# Tuning a minibinder against a Bacillota helix-turn-helix protein

The target is a helix-turn-helix conjugative transposon-like domain-containing protein from Bacillota: MEKEGIGVIAEKSNGFLEMVKKAQQGDKECMDKILDYFNADIEYLSRYIMLPREDAIQTLKIELMSIIHYQL

The starting design is a 91-residue minibinder: MLEELFKKAKRLLRKKGAKKALKELRKAYKSILEAIKKNGPSEEEIKFFLFEALAVAAAMRAVKAEEEEEEEEEEEEEEEERKRKRKRKRQ

Computed backbone of the complex, before any changes:
């Protein structure tokens, strides 16, 4: 008796979506890859936050992780 | 599009105050998240919506920081006015 584990066929262009789903489930490597994907955007947006650069960047990283973990 | 978001946020802050500006930004934030959940987005859509959500979150933090500075300035102005009254400057 096989478990249902391969009933969904991943499409070639949906690798990012699968990475988001794994991050939602607690996969730290997938979360890190998502953070790396947004790294330049986060640095750009951090300039609008009135905090030291590294604190502003950390704030946005936490926000992205919160969105993925708790708000999606 | 990003510059328009921040310009709109600053305009709302000046005209309507921080409370109303934050209300509008939270509404936009929730709408973006609902779009991600409701539509089963493509890879391109989720990348775009996550970016927009981060941009709105940054705008909300910028508005909150400006509100805190305004409160500090008001406290300083009140203290300065008290000092002027003690000196009894008259004109």
């Amino acid at each position: 008796m096989e478990k249902e584990g391969i009933g969904v066929i991943a499409e070639k262009s949906n690798g990012f979506l699968e990475m988001v789903k794994k991050a939602q489930q607690g996969d730290k490597e997938c979360m890190d890859k998502i953070l790396d994907y947004f790294n330049a955007d986060i640095e750009y947006l951090s300039r609008y936050i009135m905090l030291p650069r590294e604190d502003a960047i950390q704030t946005l990283k936490i926000e992205l992780m919160s969105i993925i973990h708790y708000q999606l | 599009m990003l510059e328009e978001l921040f310009k709109k946020a600053k305009r709302l802050l000046r005209k309507k105050g921080a409370k109303k500006a934050l209300k509008e930004l939270r509404k936009a934030y929730k709408s973006i998240l609902e779009a991600i959940k409701k539509n089963g987005p493509s890879e391109e859509e989720i990348k775009f919506f996550l970016f927009e959500a981060l941009a709105v979150a940054a705008a909300m933090r910028a508005v909150k920081a400006e509100e805190e500075e305004e409160e500090e300035e008001e406290e300083e102005e009140e203290e300065e006015e008290r000092k002027r009254k003690r000196k009894r400057k008259r004109q």

The site is mostly helical and greasy, including target F16, F38, L45, Y48, L64 and I67, with acidic D41 and E63 among them. The binder's third helix supplies most contacts, flanked by its first and second. Every structure and outcome here comes from computer prediction, not experiment.

## 1. Positions 54 and 55

What happens if the binder changes L to V at position 54 and A to W at position 55? Predicted binding falls far below the starting design's. In the third helix, L54 lies against target E63 and L64, and A55 against target L45. The variant has no reliable pose, so new contacts are unknown. Tryptophan may be too bulky, or valine too short.

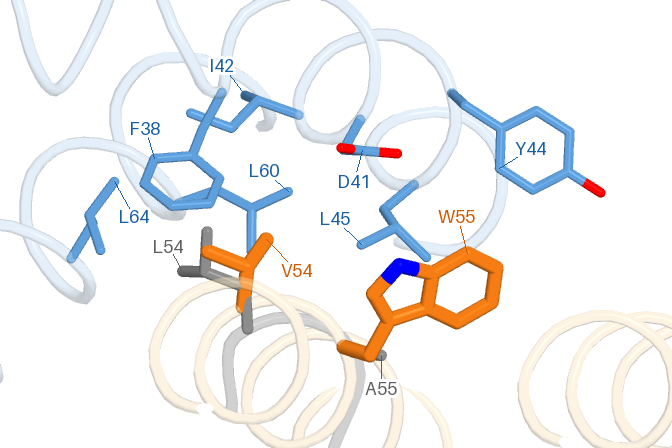
Changes at 54 and 55 near target L45 and L64, with old side chains gray, new ones orange and target residues blue. Only one of the repeated predictions is pictured each time, with dashes for its possible hydrogen bonds; the discussion ignores those that don't recur across predictions.

## 2. Positions 6 and 57

Does F to E at position 6, with A to K at position 57, outperform the starting design? No, it is predicted to underperform. F6, in the first helix, covers target L45 and Y48, whereas E6 puts negative charge near target D41, a plausible penalty. K57 touches target E63, as alanine does.

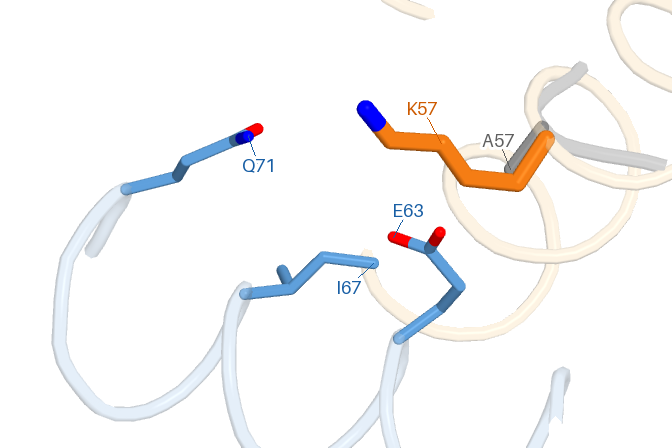
A to K at 57, with target E63, I67 and Q71.

## 3. Positions 29 and 55

Should Y to Q at position 29 and A to Q at position 55 bind worse? No, the prediction is about the same. Y29, in the second helix, hydrogen-bonds to target E63 and Q71, while Q29 only grazes target I67 and Q71, so those bonds seem dispensable. Q55 still meets target L45.

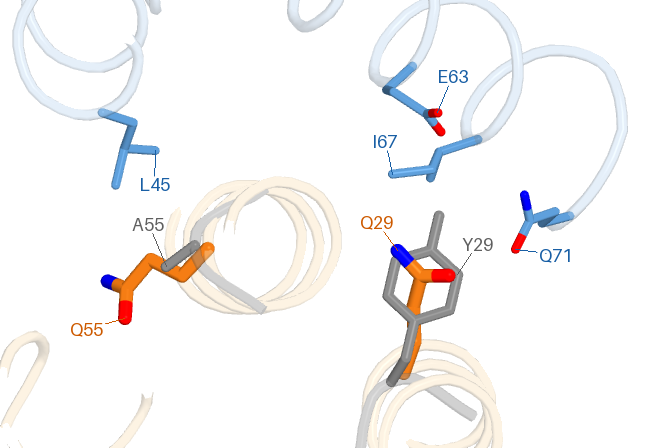
Glutamines at 29 and 55, with target L45, E63, I67 and Q71.

## 4. Positions 43 and 50

Do E to A at position 43 and L to M at position 50 do anything? Yes, they weaken predicted binding. In the third helix, A43 keeps target F16 and adds S13, and M50 extends from target F38 to F16 and I68. Elsewhere, binder I46 loses target V20 and Y29 loses its bond to target Q71. Neither change can be singled out.

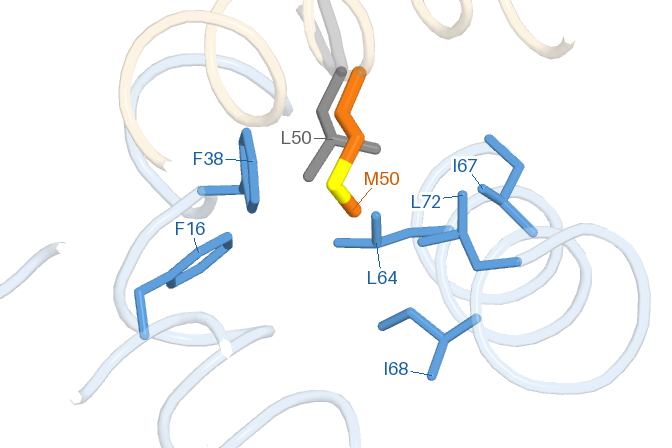
L to M at 50, with target F16, F38 and I68.

## 5. Positions 2 and 55

What do L to M at position 2 and A to S at position 55 do? They leave predicted binding about level. Methionine, greasy like leucine, keeps the first helix against target Y44 and L45, and serine takes over alanine's contact with target L45.

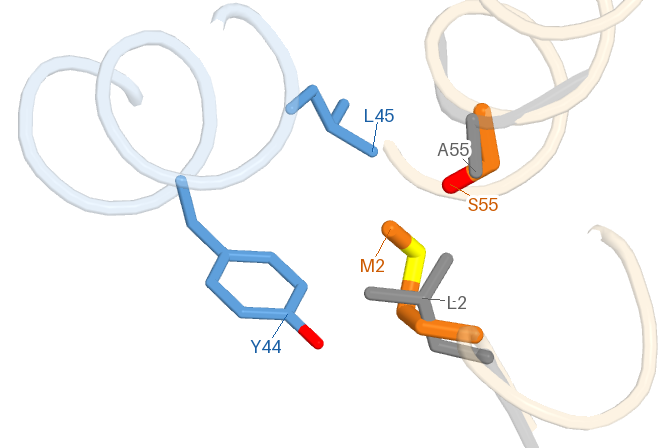
Changes at 2 and 55, with target Y44 and L45.

## 6. Positions 29 and 53

What happens with Y to R at position 29 and A to L at position 53? Predicted binding increases, making this the best design so far, and both changes carry forward. R29 gives up tyrosine's hydrogen bonds and only brushes target Q71. In the third helix, L53 settles against target I67, which alanine hardly reaches. That hydrophobic contact is a plausible cause, though neither change is tested alone.

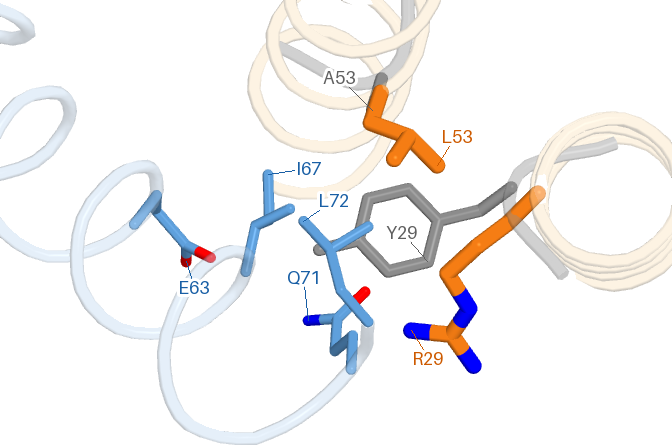
Changes at 29 and 53, with target E63, I67 and Q71.

## 7. Positions 43 and 55

Does E to N at position 43, with A to V at position 55, beat the best design so far? No, predicted performance is on par. N43 keeps target F16, adds N14 and hydrogen-bonds to the backbone of target F16 and L17, with no evident payoff. V55 stays against target L45.

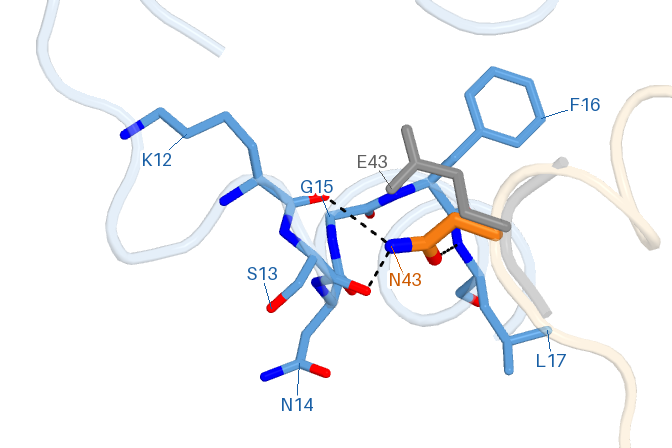
E to N at 43, with target N14, F16 and L17.

## 8. Position 61

Should R to V at position 61 bind worse? No, it is predicted to bind better, and it joins the best design so far. R61, in the third helix, touches target T59 and forms a salt bridge with E63. Valine drops the bridge but nestles against target I49 and T59, while binder A58 gains target L60 and A62 gains target I49. A compact, greasy side chain seems to seat the helix better.

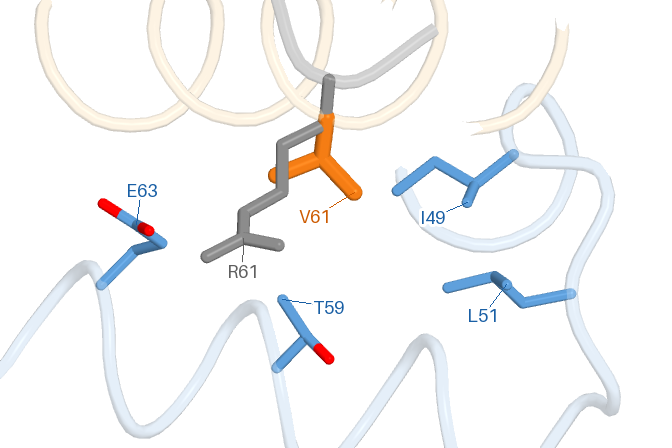
R to V at 61, with target I49, T59 and E63.

## 9. Positions 51 and 53

Do F to E at position 51 and L to F at position 53 matter? Yes, they sharply weaken predicted binding. F51, in the third helix, rests against target D41; E51 touches target F38 but sets like charge beside D41. F53 keeps target I67, while binder L50 loses target L72. Repulsion, extra bulk or both could be responsible.

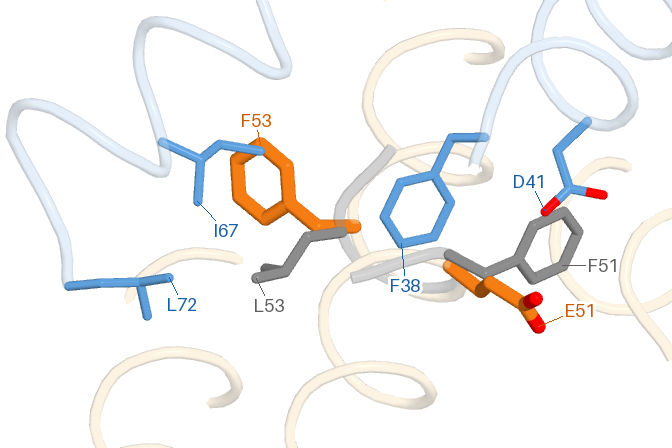
Changes at 51 and 53, with target F38, D41 and I67.

## 10. Position 88

What does R to A at position 88 do? It leaves predicted binding essentially unchanged. At this far end of the third helix, neither residue makes lasting contact with the target.

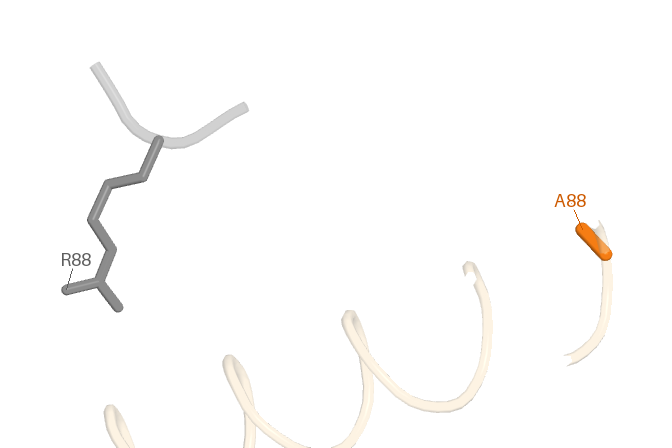
R to A at 88, with the old binder overlaid on the new pose and no target residue close enough to draw.

## 11. Positions 53 and 69

What happens with L to F at position 53 and E to D at position 69? Predicted binding drops steeply. Farther along the third helix, D69 loses only glutamate's faint touch on target M50. F53 still meets target I67, but binder L50, L54 and A62 lose target L72, L45 and I49, respectively, as other contacts form. The ring may be shifting the helix.

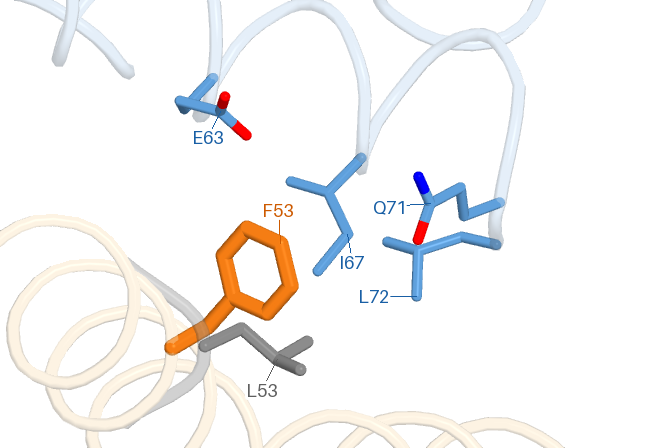
L to F at 53, with target I67 and L72.

## 12. Position 55

Does A to N at position 55 outperform the best design so far? No, the two are predicted to be on par. Asparagine leans on target L45, which alanine now only skims, but neighboring L54 loses target L64.

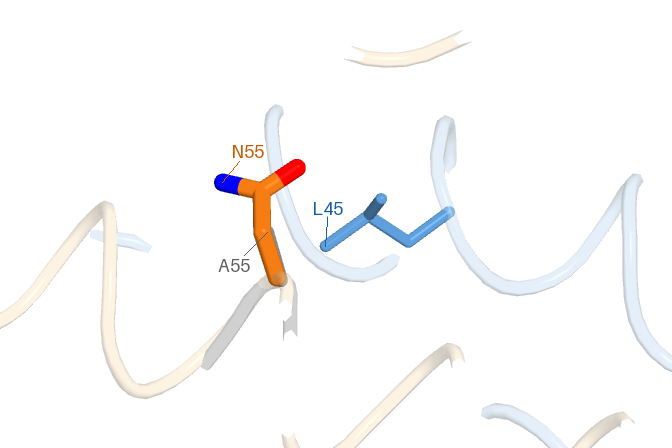
A to N at 55, with target L45.

## 13. Positions 6 and 62

Should F to Y at position 6 and A to S at position 62 bind worse? Yes, the prediction is worse. Both new hydroxyl-bearing residues hydrogen-bond to the backbone of target Y48. Y6 keeps its packing with Y48 but loses target L45, and S62, in the third helix, loses target I49. The bonds apparently do not repay the lost hydrophobic contact.

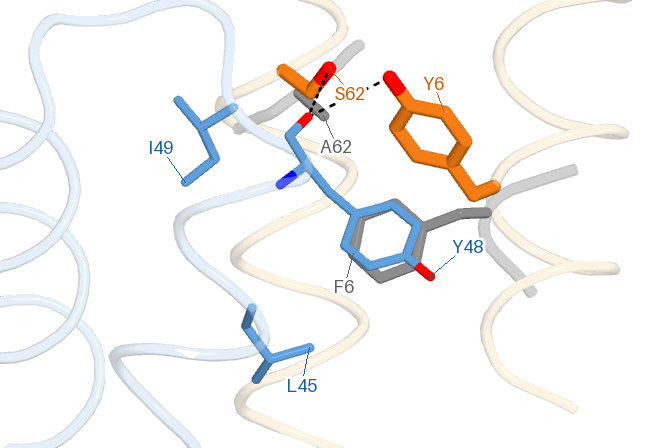
Changes at 6 and 62, with target L45, Y48 and I49.

## 14. Positions 3 and 6

Do E to F at position 3 and F to W at position 6 do anything? Not really, they are predicted to be neutral. In the first helix, E3 only grazes target Y48, while F3 lies against target Y44. W6 keeps target Y48 but loses L45. Gain and loss may cancel.

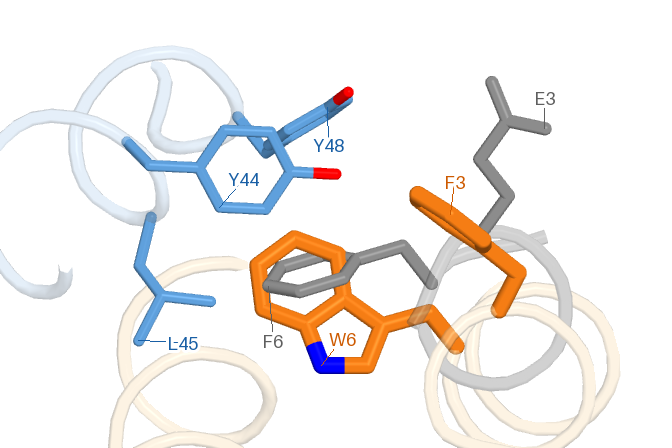
Changes at 3 and 6, with target Y44, L45 and Y48.

## 15. Positions 3 and 53

What do E to Y at position 3 and L to F at position 53 do? They severely impair predicted binding. Y3 reaches target Y44 and Y48, and F53 spreads from target I67 to E63, while binder L50 loses target L72 and L54 loses target L64. F53 has now accompanied steep drops with three different partners, making its bulk the likely problem.

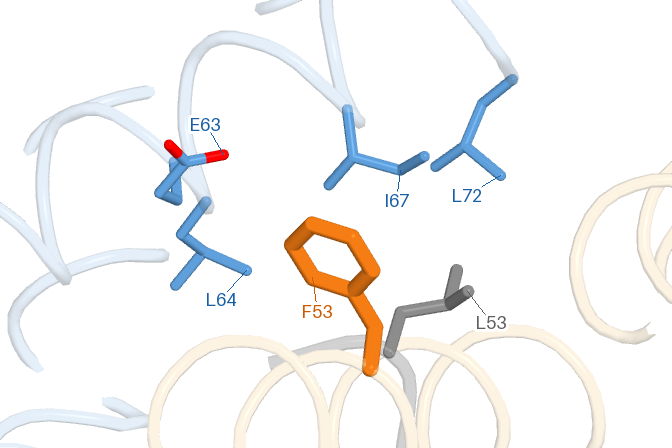
L to F at 53, with target E63, L64, I67 and L72.

## 16. Position 51

What happens with F to R at position 51? Predicted binding stays put. Arginine keeps phenylalanine's contact with target D41, forms a salt bridge with it and reaches target F38. Binder E43 loses a backbone bond to target F16 and L54 loses target L64, perhaps offsetting the attraction.

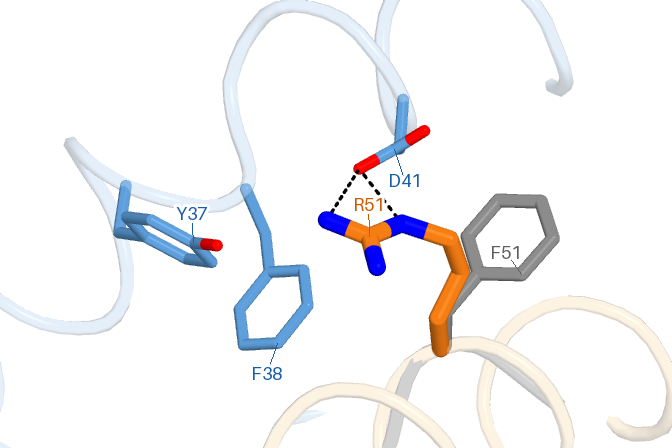
F to R at 51, with target F38 and D41.

## 17. Positions 41 and 50

Does P to Y at position 41, with L to M at position 50, outperform the best design so far? No, the prediction is about even. In a binder loop, Y41 firms up proline's faint contact with target L17. M50 keeps target F38 and L72 and adds F16, V20 and I68. Again, its wider reach comes with no gain.

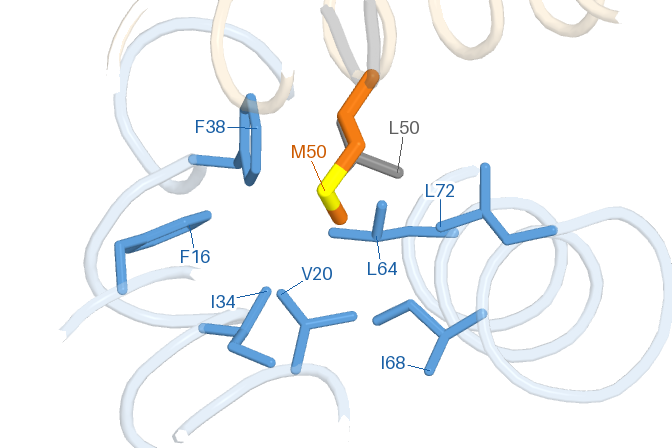
L to M at 50, with target F16, V20, F38, I68 and L72.

## 18. Positions 2 and 43

Should L to V at position 2 and E to D at position 43 bind worse? No, they are predicted to bind far better, and both are kept. V2 adds target Y48 to Y44 and L45. D43 retains glutamate's contacts with target G15 and F16 and its bond to the F16 backbone, adding one to the L17 backbone. These residues begin a target helix, where a short acidic side chain can cap exposed NH groups. Asparagine makes similar bonds without a gain, so the charge, V2 or both may matter.

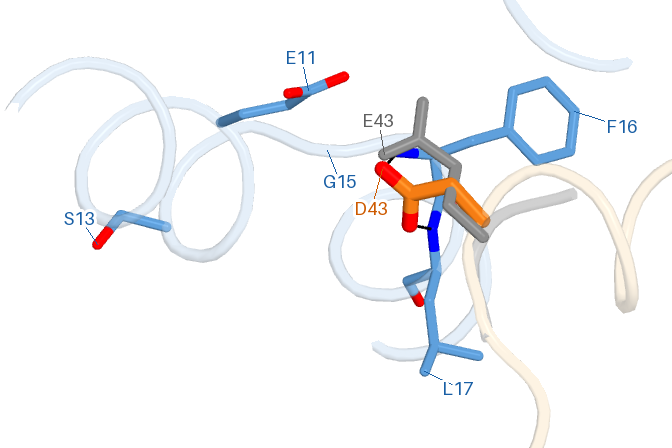
E to D at 43, with target G15, F16 and L17.

## What this target wants

The best design overall carries V2, R29, D43, L53 and V61, and is predicted to bind far better than the start, with a confidently modelled interface: MVEELFKKAKRLLRKKGAKKALKELRKARKSILEAIKKNGPSDEEIKFFLFELLAVAAAMVAVKAEEEEEEEEEEEEEEEERKRKRKRKRQ

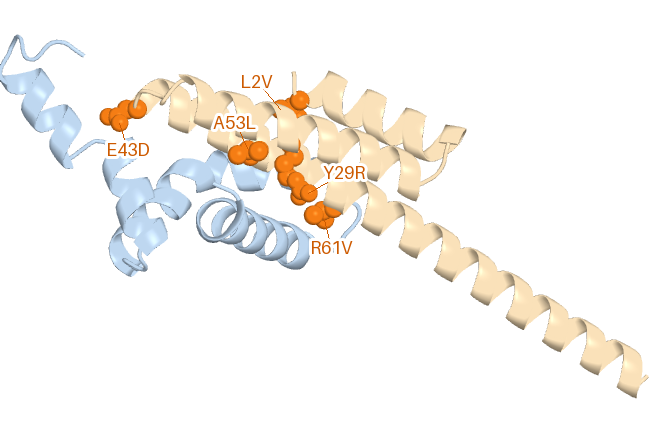
The final complex, with the target pale blue, the binder pale orange and changed side chains as orange spheres.

The predictions favor a largely hydrophobic third helix: binder I46 against target F16 and L17, L50 against F38, L53 against I67, L54 against L45 and L64, and V61 against I49 and T59, with small alanines at 58 and 62. They also favor aspartate at 43 facing the target's F16 and L17 backbone, together with valine at 2, and a nonpolar ring at 6 against target Y48. Only valine at 61 shows its benefit alone.

Position 55 tolerates modest side chains, and 51 accepts phenylalanine or arginine. Judging from paired changes, the predictions disfavor phenylalanine at 53, acids at 6 or 51 near target D41, valine at 54 with tryptophan at 55, and hydroxyls at 6 and 62 in place of greasy contacts.